# Substitutions in an antibody Fv modelled against an archaeal HEPN domain-containing protein

Target, a HEPN domain-containing protein from Archaea: MVRSYVKVYGPPVLKAIKALEGVAVEMSKAVDLKFSHKCIPFPRHLQSDTRDFEQYLQNMKRTYVDCYEPVKIISEATQMLGEHDFFFEWSEEPSLEQLETLIEKIDDALKSLGCYYTITTK

Starting Fv, numbered sequentially along each chain: VH: QVQLVQSGAEVKKPGASVKVSCKAFGYTKTPYAIHWVRQAPGQGLEWVGWIRIYTGKTNYAQKFQGRVTMTRDTSISTAYMELSRLRSDDTAVYYCARAVNGPTRMDIWGQGTMVTVSS VL: DIQMTQSPSSVSASVGDRVTIACRASESIGNYLNWYQQRPGKAPQLLIYAASILQSGVPSRFSGSGSGTDFTLTINSLQPEDFATYYCQQTRGSDFTFGGGTKLEIK

Structure prediction before any mutation:
């Protein structure tokens, strides 16, 4: 698995994470791409239960696409986040053009929020 | 390690155009943007614009809209900046600089190309 | 477009001194601020990004602080190689404007 890891610097981090979700939803329409981030209430983590995760999925469905199935593009590898806030997970090694397209979309999504970010693909 | 090497000095007359090249050497597995920054003699730095190498998307400073064109040739890892309708106040050193992991952090700079515009 | 004002325009200091350089943006740029060092006759070099994060290989005597509109670069215990011109740059706007520069000279 190849993942593009994002760290967001300064406020508003939660709005930035939500904007990055939107980027992941958009990208998943063209490429096989999943995501995860530090704010997903995964039920197998003792910090949350199944109802919180189902509510999160319903909120995503409501926000982005009615017939959209968010669980299909959420990565189960959230433990790989480390110190990062968000990652995109590629099913195959991405081309440099695909990575640059992702960066363009992140820039467009975060520009108005004033959040500095870094991205590392590994 | 990555290094940026720019084309040599240019002397131009007012009204002409100049095209400066910036060749990247070294291995990279990450996309990058090339920025162009100029510095008139004895003056500060002035941002001209950037180009994303693999998509070719550009962003030009408002001051240079309509006079600057940035292009690239990925087969030889080279970015170009062309400035048209030159005037004497375009005399400057033109730097290219690489930004990886987003377009904002210019961590590697070329040696600069002196462009002199005189009648 | 976002204007960047640096102060002072120049400063004289001795080896071992502590120097603070200020940079002010005309509107909030969050932490979209970089600091560069330029030695005479050389290309600029990145020192600090995201207002406070030290670029790899930059000595720990350099530090950056601030957010929003007011930013500072601090150099503790100046070394001979630190005498250069320093520029801030905002990257929040569509134009990535630089400050006017601060020349640090040996006293």
């Amino acid at each position: 698995m190849v993942r593009s890891y994002v760290k967001v610097y300064g406020p508003p981090v939660l709005k930035a994470i939500k904007a990055l979700e939107g980027v992941a939803v958009e990208m998943s329409k063209a490429v096989d791409l999943k995501f995860s981030h530090k704010c997903i209430p995964f039920p197998r983590h003792l910090q949350s239960d199944t109802r919180d995760f189902e509510q999160y999925l319903q909120n995503m469905k409501r926000t982005y696409v009615d017939c959209y199935e968010p669980v299909k593009i959420i990565s189960e590898a959230t433990q790989m986040l480390g110190e990062h806030d968000f990652f995109f997970e590629w099913s195959e090694e991405p081309s440099l053009e695909q990575l640059e397209t992702l960066i363009e979309k992140i820039d467009d999504a975060l520009k108005s929020l004033g959040c500095y970010y870094t991205i590392t693909t590994k | 390690q990555v290094q940026l090497v720019q084309s040599g000095a240019e002397v131009k007359k007012p009204g002409a155009s100049v095209k400066v090249s910036c060749k990247a050497f070294g291995y990279t597995k990450t996309p990058y943007a090339i920025h162009w920054v100029r510095q008139a003699p004895g003056q500060g730095l002035e941002w001209v614009g950037w180009i994303r190498i693999y998509t070719g998307k550009t962003n030009y400073a408002q001051k240079f809209q309509g006079r600057v064109t940035m292009t690239r040739d990925t087969s030889i890892s080279t970015a170009y900046m062309e400035l048209s309708r030159l005037r004497s106040d375009d005399t400057a050193v033109y730097y290219c600089a690489r930004a990886v992991n987003g377009p904002t952090r210019m961590d590697i700079w070329g040696q600069g190309t002196m462009v002199t515009v005189s009648s | 477009d976002i204007q960047m004002t640096q102060s002072p325009s120049s400063v004289s200091a001795s080896v071992g001194d502590r120097v603070t350089i200020a940079c002010r943006a005309s509107e909030s740029i969050g932490n979209y601020l970089n600091w560069y060092q330029q030695r005479p006759g050389k290309a600029p070099q990145l020192l600090i990004y995201a207002a406070s994060i030290l670029q790899s290989g930059v000595p720990s005597r350099f530090s950056g602080s601030g957010s929003g509109t007011d930013f500072t670069l601090t150099i503790n215990s100046l070394q001979p190689e630190d005498f250069a011109t320093y520029y801030c740059q905002q990257t929040r706007g569509s134009d990535f404007t630089f400050g006017g520069g601060t020349k640090l000279e040996i006293k």

All structures and binding outcomes are predictions from computed models of the interface, not measurements.

## Variant 1

Heavy K29L, G102V and T104F were combined with light N34R. Heavy T104 had packed against target Y116 and hydrogen-bonded to it, whereas heavy K29, heavy G102 and light N34 had only grazed target L96, I103 and Y116, respectively.

The result was a large predicted loss, and the starting Fv remained the parent sequence. The variant could not be placed reliably on the target. Added bulk near target Y116 may have contributed, but no substitution was isolated.

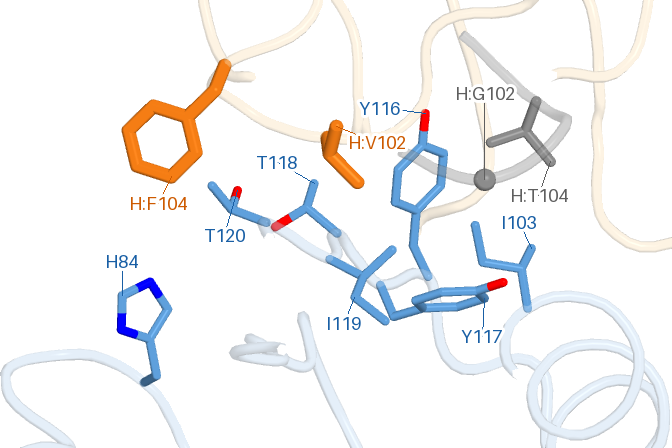
Heavy T104F and G102V overlaid on the parent pose near target I103, Y116 and Y117, with old side chains gray, new ones orange and target residues blue. Here and below, any dashes link polar atoms that lie close in one sampled model; the description keeps to bonds found in a majority of the models.

## Variant 2

This variant carried heavy P31K and N101Y with light Y32K and R92Y. Heavy P31 had rested against target L99 and E100, and heavy N101 against target I119. Light Y32 had covered target G114–Y116, and the two light residues had hydrogen-bonded to the target backbone at K111, S112 and C115.

Predicted affinity was much lower, and the set was discarded. No dependable binding geometry emerged, possibly because several separate contact patches were disturbed together.

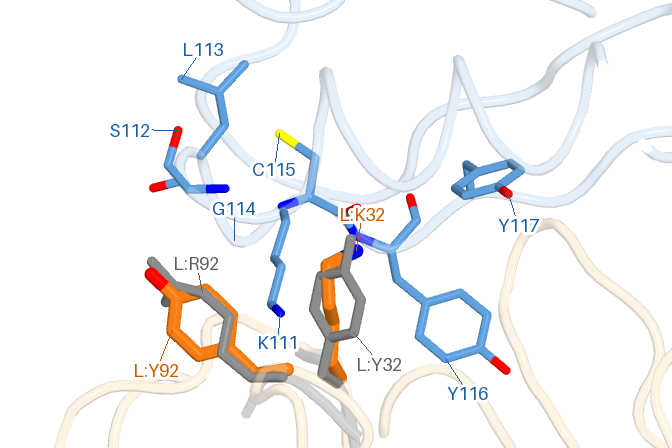
Light Y32K and R92Y superimposed on the parent pose beside target K111–Y117.

## Variant 3

Heavy T55F, K57V and P103S accompanied light I29L. Heavy T55 had hydrogen-bonded to target E100 and E104, and heavy K57 had formed a salt bridge with target D108. Heavy P103 had brushed target D107, while light I29 had made no consistent contact.

The modelled interface deteriorated sharply, so the parent sequence was kept. The pose was uncertain, but replacing two polar groups with hydrophobic ones plausibly suited this acidic helix poorly.

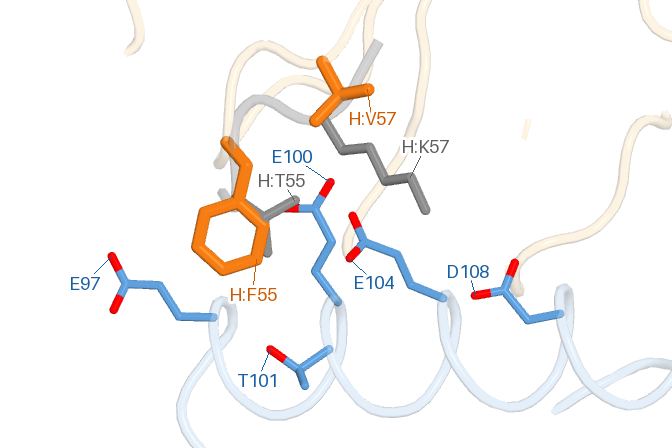
Heavy T55F and K57V with target E100, E104 and D108.

## Variant 4

Heavy Y54G was introduced with light Y49K, R92Y and G93I. Heavy Y54 had lain against target L96, E97 and E100, and light framework residue Y49 against target Y116. Light R92 had bonded to the backbone of target K111 and S112, and light G93 had scarcely reached target K111.

Together, these were expected to hurt binding severely and were dropped. No trustworthy complex was obtained; losing two aromatic packing surfaces is one possible cause.

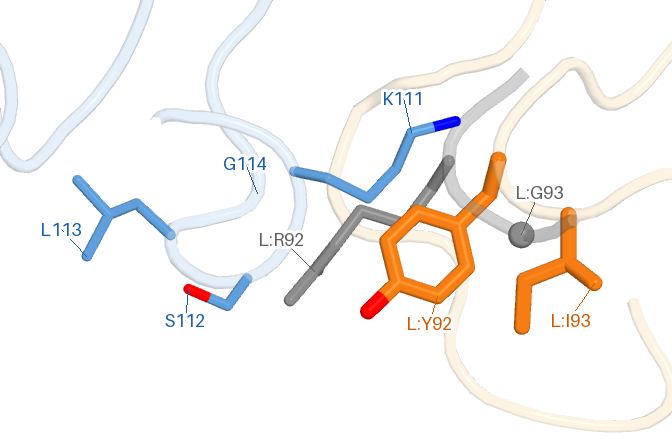
Light R92Y and G93I beside target K111–G114.

## Variant 5

The substitutions were heavy T55H and N101F and light Y49R and R92D. Heavy T55 had engaged target E100 and E104, heavy N101 target I119, light Y49 target Y116, and light R92 target K111, S112 and G114.

A large predicted loss left the parent sequence in place. With changes spread across the interface and no settled pose, the contacts could not identify the cause.

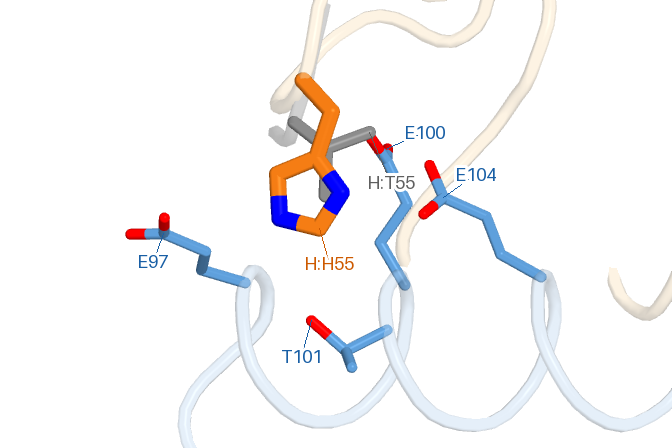
Heavy T55H with target E97, E100, T101 and E104.

## Variant 6

Heavy R52Y was tested alone. This CDR-H2 arginine had packed against target E100 and E104 and formed a salt bridge with target D107.

Predicted affinity was far lower, and arginine was retained. The model gave no reliable orientation. Tyrosine cannot supply the positive charge, which suggests that this particular parent sequence depended on the arginine's attraction to the acidic helix.

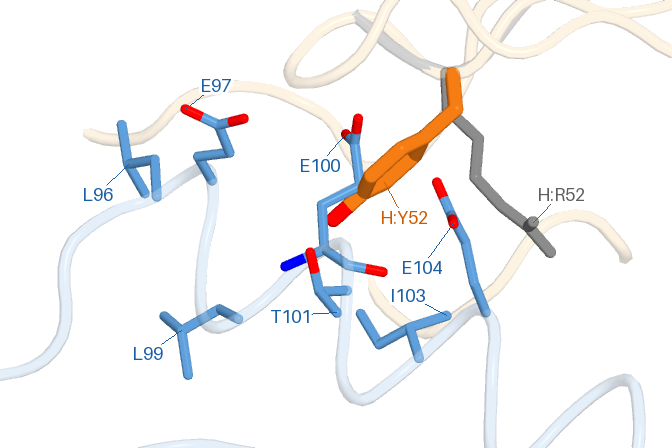
Heavy R52Y overlaid on the parent pose near target E100, I103 and E104.

## Variant 7

Heavy P103Q replaced a CDR-H3 proline that had made only marginal contact with target D107.

The modelled interface was about as good as before, and the substitution was not adopted. Glutamine packed against target I103 and heavy K57 gained a salt bridge to target E104, but heavy T55 lost its hydrogen bond to that glutamate. These and other small rearrangements apparently offset one another.

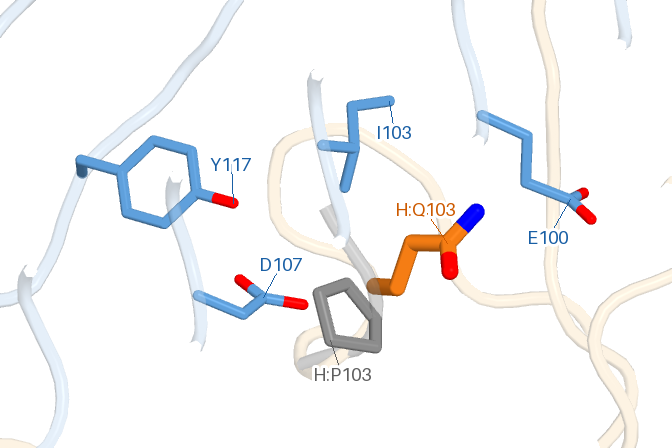
Heavy P103Q with target E100, I103, D107 and Y117.

## Variant 8

Heavy Y32H joined light Y49I, R92E and S94D. Heavy Y32 and light S94 had lightly touched target E100 and K111, respectively. Light Y49 had contacted target Y116, and light R92 the backbone of target K111 and S112.

The modelled interface deteriorated greatly, and the parent sequence stood. No convincing pose was found. Although acidic residues might attract target K111, glutamate cannot donate hydrogen bonds to backbone carbonyls as arginine can, which may have contributed.

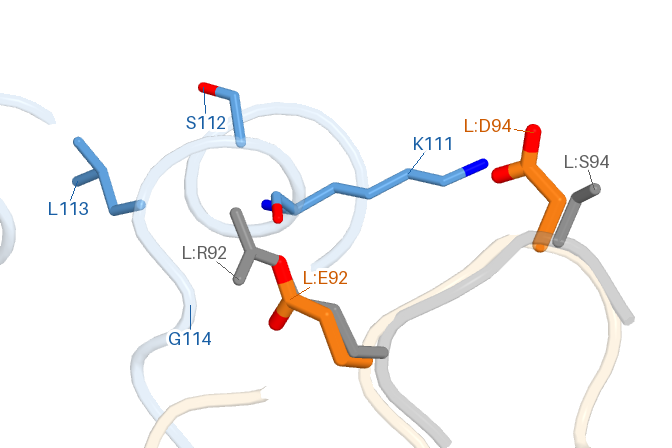
Light R92E and S94D placed on the parent pose beside target K111–G114.

## Variant 9

Light N31L altered a CDR-L1 asparagine that had hydrogen-bonded to the backbone of target Y9 and Y116.

This produced a predicted gain, and the variant became the parent sequence. Leucine gave up those hydrogen bonds and packed against target Y9. A nonpolar side chain probably suited this aromatic patch, where asparagine's bonds may have done little to repay the cost of shedding water.

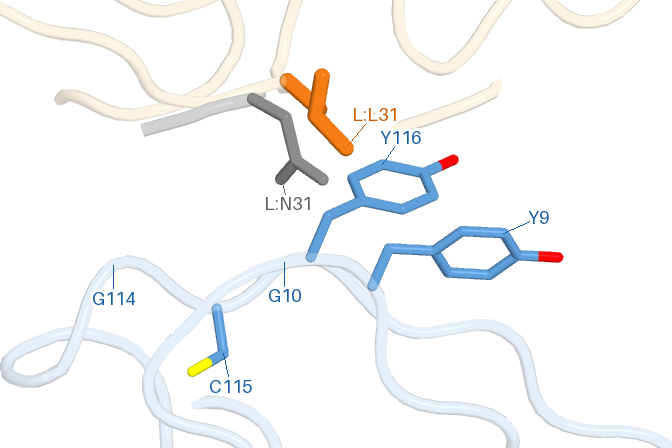
Light N31L with target Y9, G10 and Y116.

## Variant 10

Heavy T30I, P31I and G102F were added with light A50F. Heavy P31 had packed against target L99, E100 and I103, and light A50 against target Y116. Heavy T30 and G102 had skimmed target L96 and I103, respectively.

The combination was expected to hurt substantially and was not kept. Heavy I31 preserved the proline's contacts, heavy F102 reached target D107, K111, Y116 and Y117, and light F50 touched target C115 and Y116. However, heavy I30 had no steady partner, heavy T55 lost target E104, and heavy N101 lost a hydrogen bond to the backbone of target I119. The extra bulk may have displaced more valuable polar contacts.

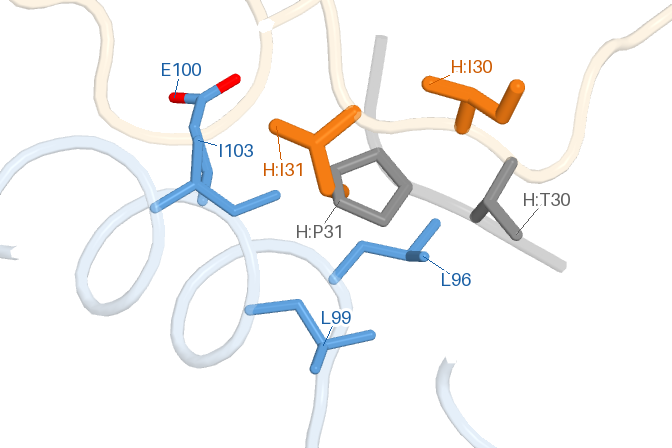
Heavy P31I and T30I with target L96, L99, E100 and I103.

## Variant 11

Light R92Y was examined by itself. In the current parent sequence, this CDR-L3 arginine had packed against target K111 and hydrogen-bonded to its backbone.

Predicted affinity was essentially unchanged, so arginine stayed. Tyrosine also lay against target K111 and bonded to it through its own backbone, probably providing comparable contact. The substitution was thus tolerated here, despite having appeared in two unfavorable combinations on the starting Fv.

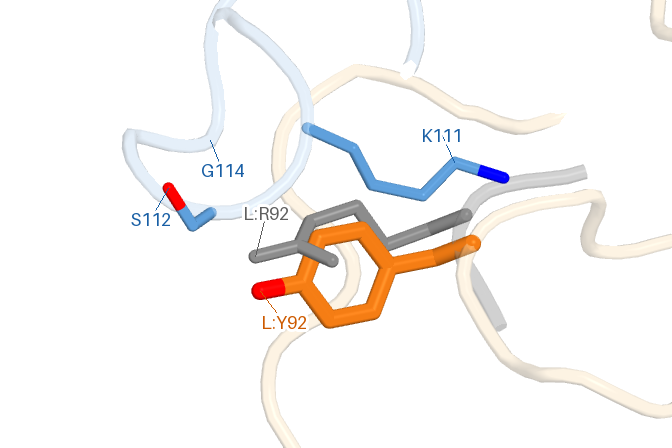
Light R92Y with target K111, S112 and G114.

## Variant 12

Heavy R52Y was tried again, now alongside the inherited light L31. The arginine had still contacted target E100 and E104 and paired with target D107.

There was no appreciable predicted gain or loss, and the parent sequence was retained. Tyrosine kept the packing without the salt bridge, while heavy P103 gained contact with target D107 and light Y32 with target K111. Only light N31L distinguished this variant from variant 6, suggesting that better light-chain anchoring made the salt bridge dispensable.

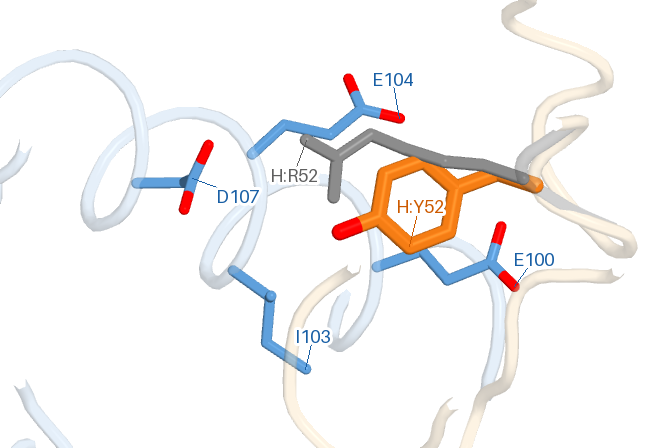
Heavy R52Y with target E100, I103, E104 and D107.

## Variant 13

Heavy Y54F removed the hydroxyl from a CDR-H2 residue that had packed against target L96, E97 and E100 and made a backbone hydrogen bond to the last of these.

The modelled interface held steady, and tyrosine was kept. Phenylalanine reproduced all these contacts, implying that the hydroxyl contributed little.

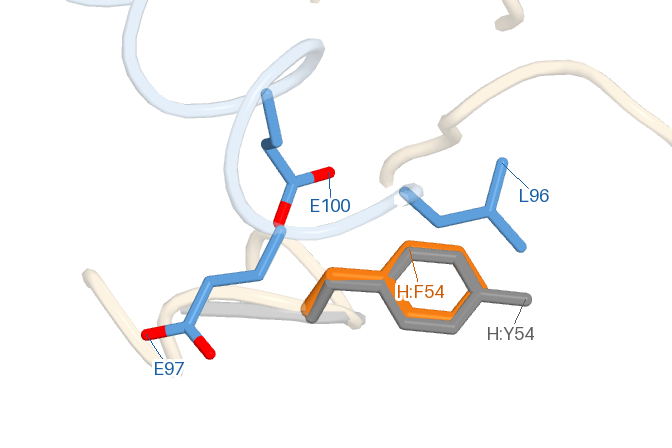
Heavy Y54F with target L96, E97 and E100.

## Variant 14

Heavy T55D replaced the CDR-H2 threonine that had packed against and hydrogen-bonded to target E100 and E104.

A large predicted loss followed, and the substitution was rejected. Aspartate made no stable target contact. Heavy R52 also lost its salt bridge to target D107, and heavy Y54 its backbone bond to target E100. Repulsion between the new carboxylate and the target's glutamates probably pushed the loop away.

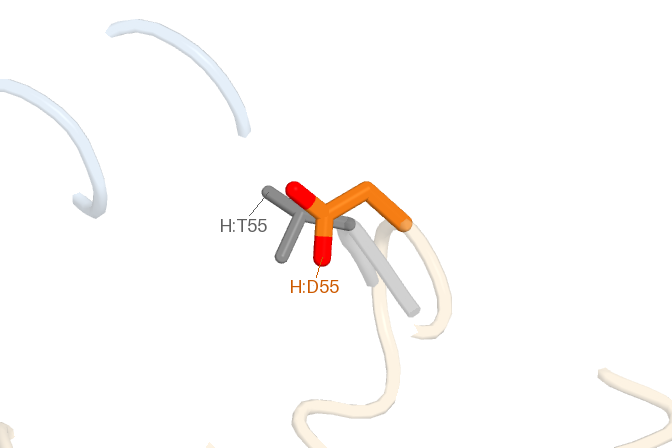
Heavy T55D with the parent Fv overlaid on the variant's pose, where no target residue is near enough to be drawn.

## Variant 15

Heavy R52G, I53L and Y54D were combined with light Y32F. Heavy R52 and Y54 had together spanned the target helix from L96 to D107, with heavy I53 just reaching target E100. Light Y32 had covered target G114–Y116 and bonded to the backbone of target C115.

Predicted affinity was much lower, and none was carried forward. The complex could not be modelled with confidence. Lost packing, added negative charge beside the acidic helix and the missing light-chain hydroxyl could each have contributed.

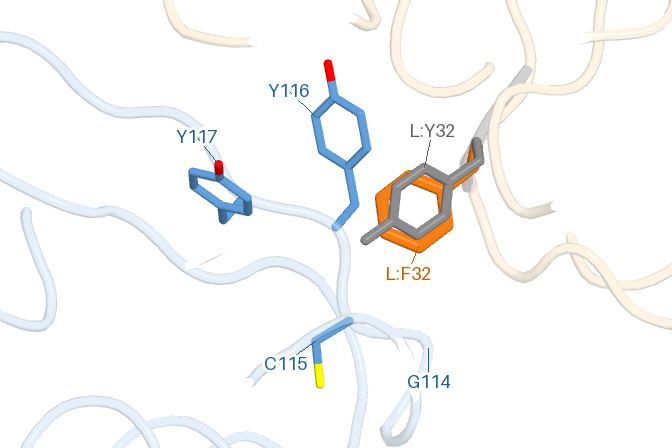
Light Y32F superimposed on the parent pose beside target G114–Y117.

## Variant 16

Heavy R52Y, I53F, T55R and T104H were introduced together. Heavy R52 and T55 had both contacted target E100 and E104, with the arginine also bridging to target D107. Heavy I53 and T104 had only grazed target E100 and Y116, respectively.

The modelled interface improved, and all four were adopted. Heavy R55 formed a salt bridge with target E104, hydrogen-bonded to target T101 and packed along target E97, E100 and T101. Heavy H104 hydrogen-bonded to target D107 and also touched target K111 and Y117. Heavy Y52 preserved its predecessor's packing, and the backbone of heavy F53 bonded to target E100. Charge complementarity at heavy position 55 would fit the opposite result with aspartate, although the gain cannot be assigned to one substitution.

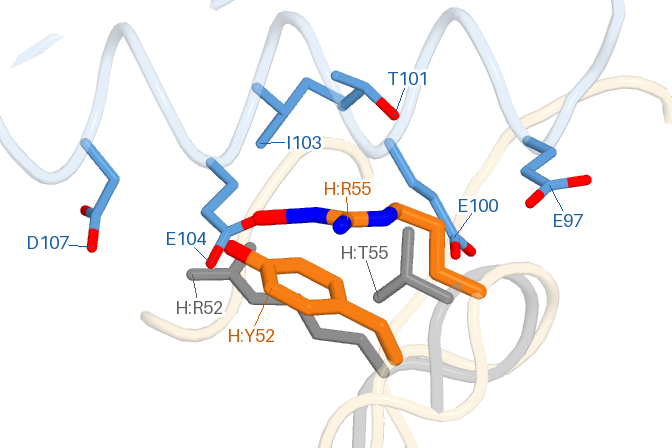
Heavy T55R and R52Y with target E97, E100, T101, E104 and D107.

## Final design and target preferences

Variant 16 was the best design overall, with this sequence: VH: QVQLVQSGAEVKKPGASVKVSCKAFGYTKTPYAIHWVRQAPGQGLEWVGWIYFYRGKTNYAQKFQGRVTMTRDTSISTAYMELSRLRSDDTAVYYCARAVNGPHRMDIWGQGTMVTVSS VL: DIQMTQSPSSVSASVGDRVTIACRASESIGLYLNWYQQRPGKAPQLLIYAASILQSGVPSRFSGSGSGTDFTLTINSLQPEDFATYYCQQTRGSDFTFGGGTKLEIK

It carried light N31L and heavy R52Y, I53F, T55R and T104H. Its interface was confidently modelled, and its predicted affinity was much higher than that of the starting Fv.

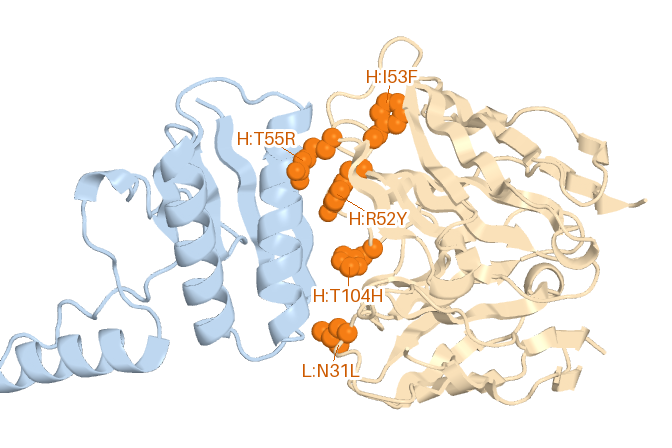
The final complex, with the target pale blue, the Fv pale orange and side chains that differ from the start as orange spheres.

Along the target's acidic helix, the predictions favored positive side chains at heavy 55 and 57 facing target E104, and a hydrogen-bonding residue at heavy 104 facing target D107. Packing came from heavy P31 and an aromatic ring at heavy 54, while the CDR-H2 backbone held target E100. The preferences at heavy 31, 57 and 104 rested on contacts and combined substitutions only.

Around target Y9 and Y116, the predictions favored hydrophobic leucine at light 31, supported by the retained light Y32 and Y49. With that leucine present, either arginine or tyrosine served at heavy 52 and light 92. The models argued against negative charge at heavy 55 and, less specifically, against removing several aromatic or hydrogen-bonding contacts at once or adding hydrophobic bulk at the expense of polar contacts.